Q: What is the target, and where does the binder sit?

A: It is a YCII-related domain-containing protein from the Parcubacteria group, possibly a single domain of it. The site spans helices bearing aromatic residues and methionines, along with nearby strands and loops.

Q: The target sequence is: MKKYFVLYKASPEQFKKWMSTSKEEQQKGMEAWNAWIEKHKADIVDGGTPLSKVKQVTTKGVTDIHNDIGGYMIVQAESHEAAAKLMQDSPHFSDMEGADAGTIEVMEMPEWPTQ

The starting minibinder, 94 residues long, is: SEEELAEIERMLRARLAEAKADAEALGVSPEEVARKVAALARGEPVDASPEELEVIKRLQALTGNPKQPGSPGALMLNRLNLDVEEALKMFLQV

What kind of evidence do we have?

A: All structures and binding effects here are computed predictions, not measurements.

Q: The first round combines D22E, Q68F, N78S and R79Y in the binder. What happens?

A: Computed binding goes up, and this becomes the working design. Loop residue F68 trades hydrogen bonds for packing against the target's M30, N34 and I37, while staying on W33. In helix 4, S78 keeps the hydrogen bonds to the target's backbone, and Y79 still covers target P12 and F15 but loses a salt bridge. E22 preserves the pairing with target K23. Aromatic rings plausibly suit these largely nonpolar patches, though no mutation can be credited alone.

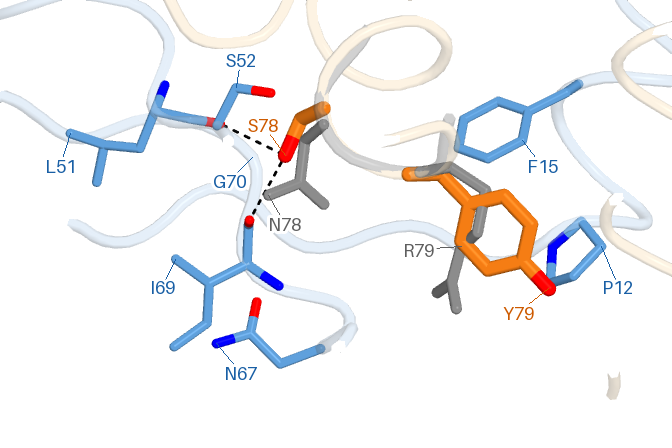
N78S and R79Y near target P12, F15, L51 and I69, with old side chains gray, new ones orange and target residues blue. Dashes in these pictures mark polar contacts in a single prediction; the text follows the consensus of the predictions, so the two can differ.

Q: What does L12M do in helix 1?

A: Predicted binding is about the same, so leucine stays. Either side chain only grazes the target's M19.

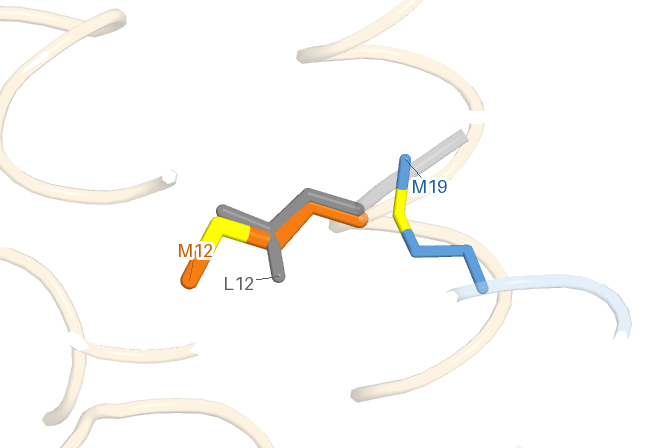
L12M beside target M19.

Q: And D83E, in the loop after helix 4?

A: Computed binding holds level, and the mutation is not kept. The longer glutamate still lies against target K53 but loses the salt bridge, apparently at little cost.

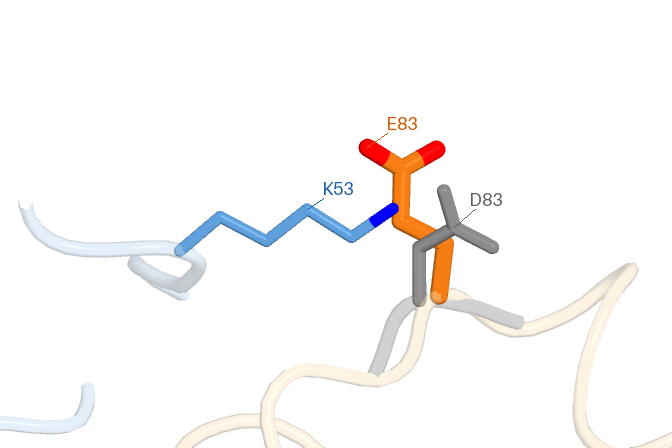
D83E beside target K53.

Q: How do E7K, E54I, P69Y and N81E fare together?

A: They are predicted to diminish binding and are dropped. Reversing the charge at position 7 removes a salt bridge to target K16, and E81 loses the hydrogen bond to target H66. Y69 shifts from the target's Y8, G71 and Y72 toward its G47 to P50 loop, while I54 makes no lasting contact. The lost polar pairings may contribute.

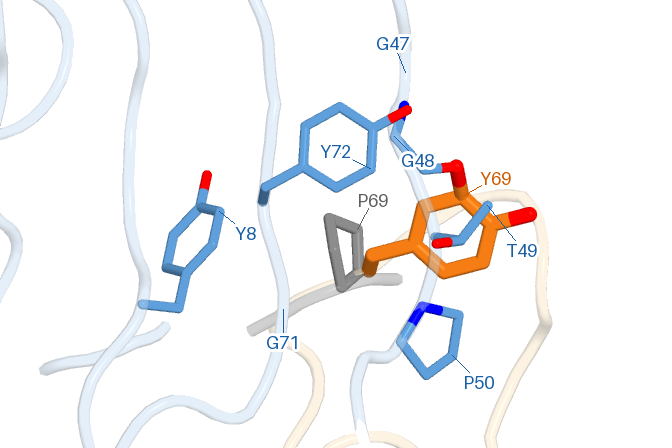
P69Y among target Y8, T49, P50 and Y72.

Q: What about M11F with K57S?

A: There is no real change in computed binding, so neither is adopted. F11 stays on target M19 and exchanges K16 for W18, while S57 hydrogen-bonds to target Q27. Elsewhere the salt bridge to target K23 disappears, so gains and losses may cancel.

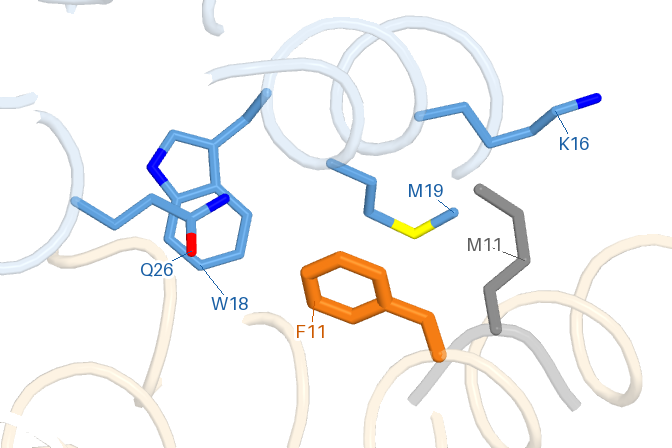
M11F near target K16, W18 and M19.

Q: What comes of G73Q, L75R, Y79F and L82E?

A: Computed binding goes down sharply, and the set is discarded. The binder cannot be placed reliably, so its new contacts are unknown. Arginine may fit poorly where L75 meets the target's Y8, A10 and F15, or Q73 may crowd target W18, but these are guesses.

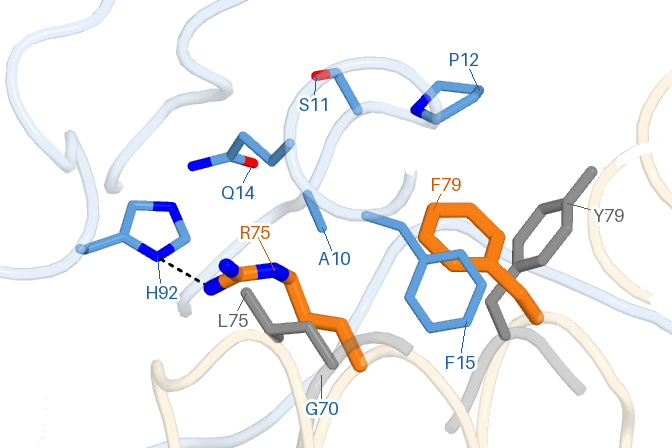
L75R and Y79F with target A10, P12, F15 and H92.

Q: This round pairs two loop mutations, P69L and N81L. What is the result?

A: The variant is predicted to bind worse and is set aside. L69 holds on to target Y8 and T49 but leaves G71 and Y72. L81 has no amide to hydrogen-bond with target H66 and merely brushes that region. Either mutation could be responsible.

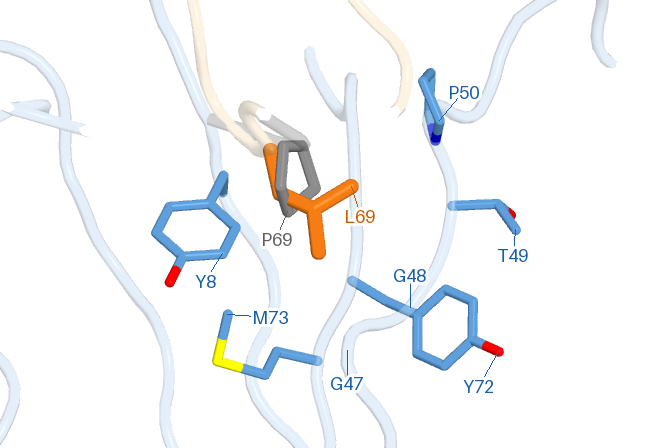
P69L near target Y8, G47, T49 and M73.

Q: And P69N with L82T?

A: Computed binding goes down, so the working design stands. N69 hydrogen-bonds to the target's backbone at G47, T49 and Y72 but gives up packing against Y8. T82 retains the backbone bond to target S52, while binder N81 loses its bond to target H66. The new bonds may not repay the cost of taking an amide out of water.

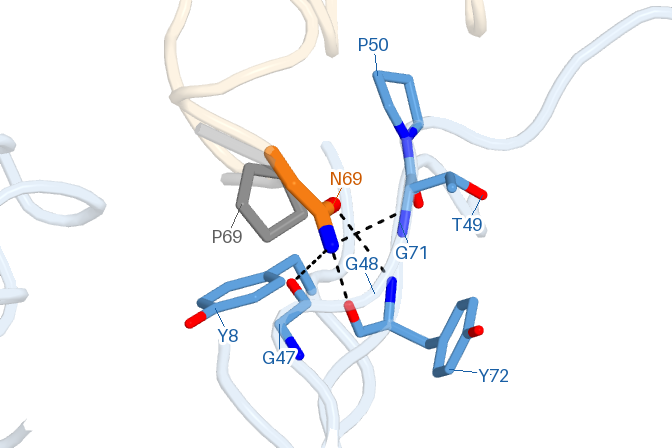
P69N near target G47, T49 and Y72.

Q: What happens with L75A and E86A?

A: Predicted binding hardly moves, and neither is retained. Of leucine's target partners, Y8, A10, F15 and G70, alanine keeps only F15. In helix 5, A86 loses a salt bridge to target K53. The contacts do not explain why these losses are tolerated.

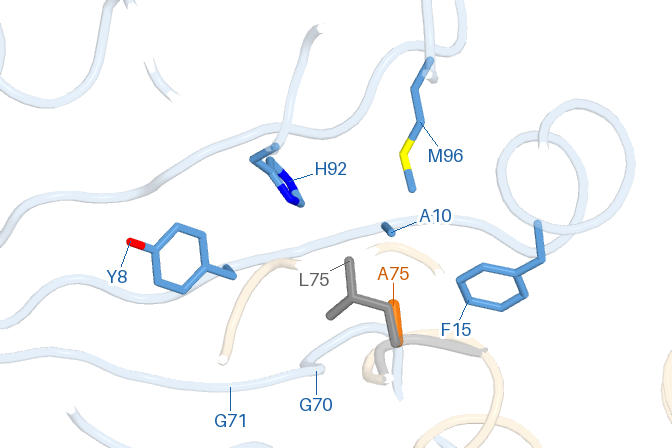
L75A with target Y8, A10, F15 and G70.

Q: How about R58Q with the reversion S78N?

A: The pair leaves computed binding much as it is and is not carried forward. Q58 removes a positive charge beside target K23. N78 keeps a hydrogen bond to the target's I69 backbone and adds one to N67. Either small polar residue seems workable there.

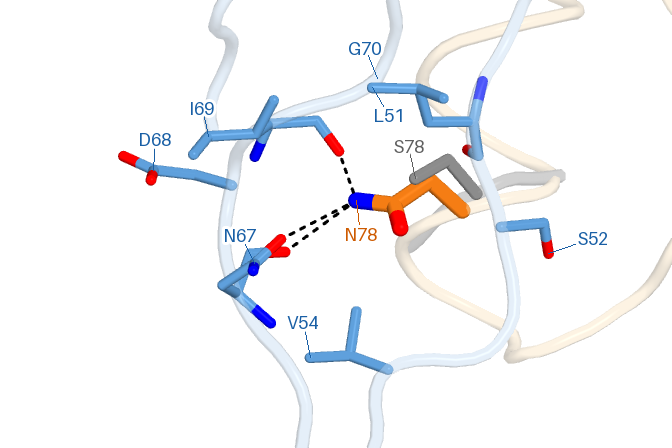
S78N near target L51, S52, N67 and I69.

Q: The next round brings M11A, L12R, K57E and F68Q. How does it go?

A: These are predicted to diminish binding, so all are dropped. Q68 recovers its original hydrogen bonds but loses the ring's packing on target M30, N34 and I37. A11 no longer reaches target K16, E57 loosens from Q27, and R12 only skims M19. Lost packing is a plausible cause, but it cannot be pinned on one position.

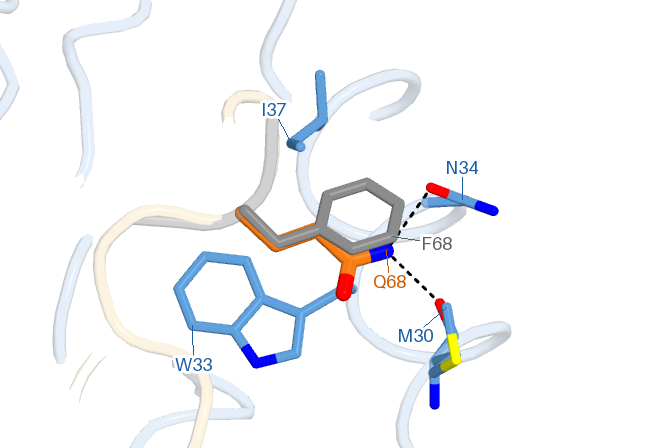
F68Q with target M30, W33, N34 and I37.

Q: What do K57L and L62F do in helix 3?

A: Computed binding stays level, and the working design is unchanged. F62 adds target M19 to the existing W18 contact, while L57 largely lets go of target Q27.

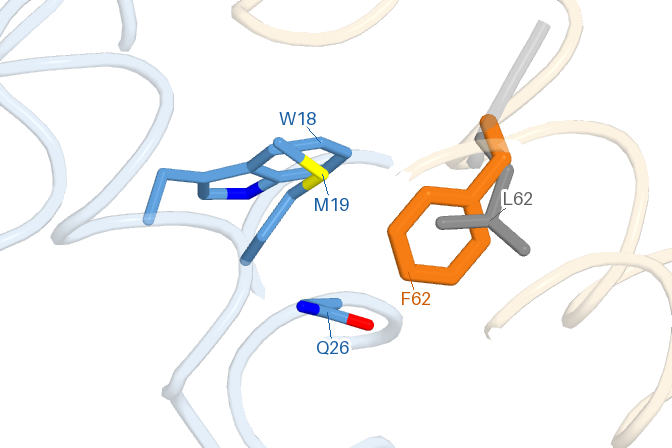
L62F beside target W18 and M19.

Q: And L75Q with M76I, in helix 4?

A: Together they are predicted to boost binding, and both join the working design. Q75 keeps leucine's contacts and also reaches target H92, a possible partner for its amide. The branched I76 occupies methionine's place on the target's hydrophobic F15, W18 and M19. Their separate contributions are unresolved.

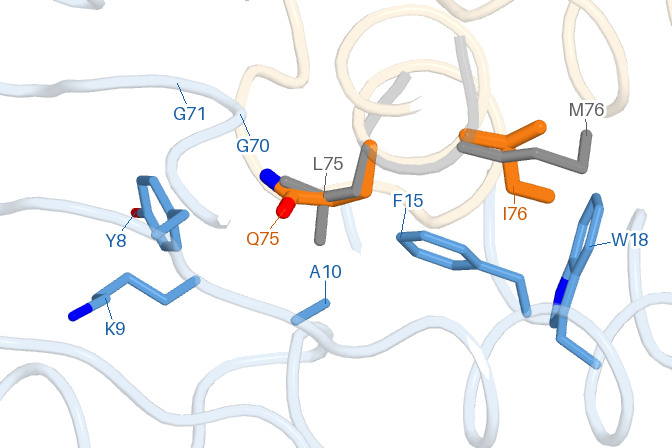
L75Q and M76I near target Y8, A10, F15 and W18.

Q: What follows from I8M with D83E?

A: This variant is predicted to bind worse and is rejected. M8 keeps target P12 and F15 but loses K16 and M19, and binder positions 7 and 83 lose their salt bridges. Since D83E alone is neutral in the earlier design, I8M is the likelier cause.

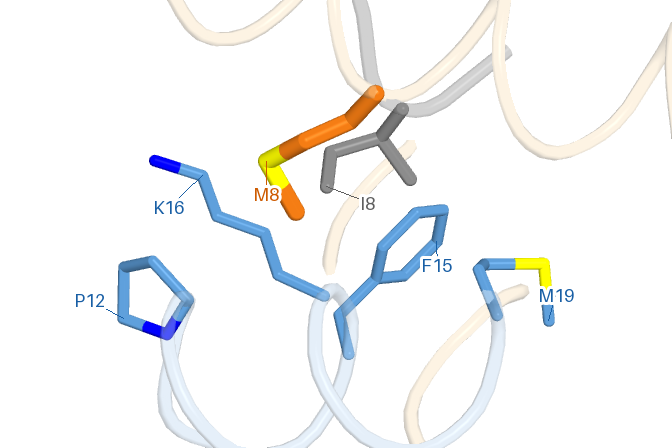
I8M with target P12, F15, K16 and M19.

Q: What does F68W do alone?

A: Predicted binding is essentially unchanged, so phenylalanine remains. Tryptophan gains a hydrogen bond to target N34 but loses contact with I37, seemingly an even trade.

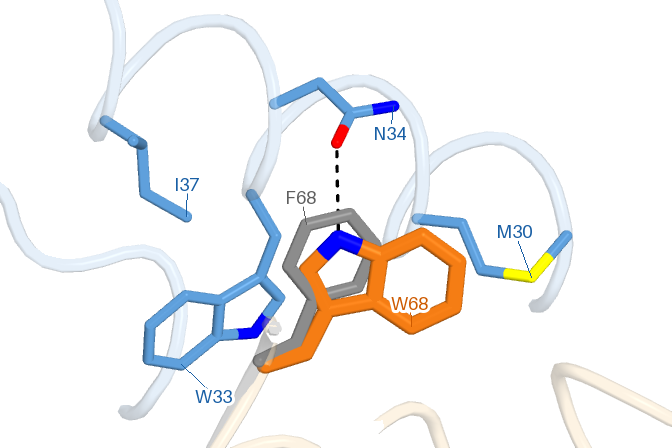
F68W near target M30, W33, N34 and I37.

Q: And its neighbor, P69W?

A: Computed binding goes up, and W69 enters the working design. It rests on target T49 and P50, giving up proline's contacts with Y8, G71, Y72 and M73. Nearby, binder N65 takes over target M30 and N34 from binder F68, hydrogen-bonding to N34. This loop rearrangement may help, but the contacts alone do not settle why.

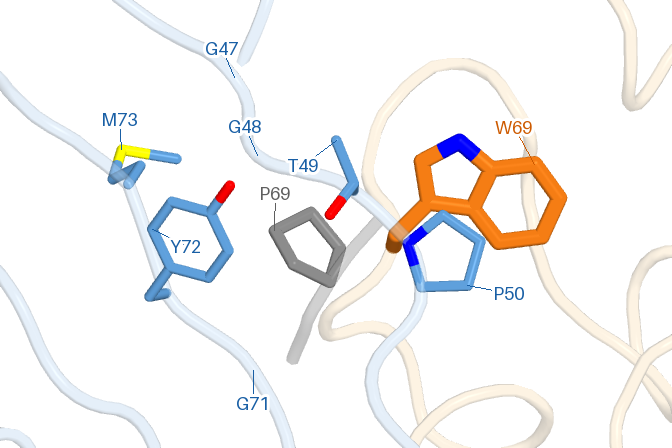
P69W with target T49, P50, Y72 and M73.

Q: Which design is best overall?

A: The one carrying D22E, Q68F, P69W, L75Q, M76I, N78S and R79Y, which is predicted to bind far better than the start, with a confidently modelled interface. Its sequence is: SEEELAEIERMLRARLAEAKAEAEALGVSPEEVARKVAALARGEPVDASPEELEVIKRLQALTGNPKFWGSPGAQILSYLNLDVEEALKMFLQV

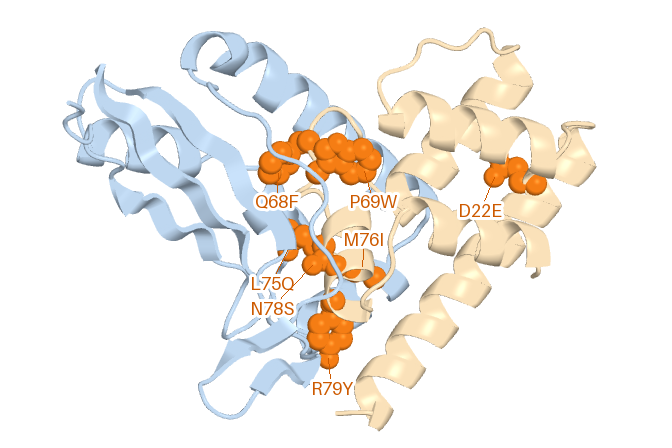
The final complex, with the target pale blue, the binder pale orange and side chains that differ from the start as orange spheres.

Q: So what does this target want from a binder?

A: The predictions favor hydrophobic cover for the target's P12, F15, W18 and M19, supplied by binder I8, M11, L62, I76 and Y79. They also favor an aromatic ring at binder position 68 against target W33, and tryptophan at 69 against T49 and P50, the only gain traced to a single mutation. Binder Q75, favored together with I76, hydrogen-bonds to target H92 in the final model.

Around that core, the favored design has a small polar residue at 78 for the target's backbone, N81 beside target H66, and acidic side chains facing target K16, K23 and K53.

Mutations to be wary of include E7K, I8M, F68Q, replacing N81, and tyrosine, leucine or asparagine at 69, although each comes with other changes when computed binding goes down. Above all, the predictions disfavor combining G73Q, L75R, Y79F and L82E.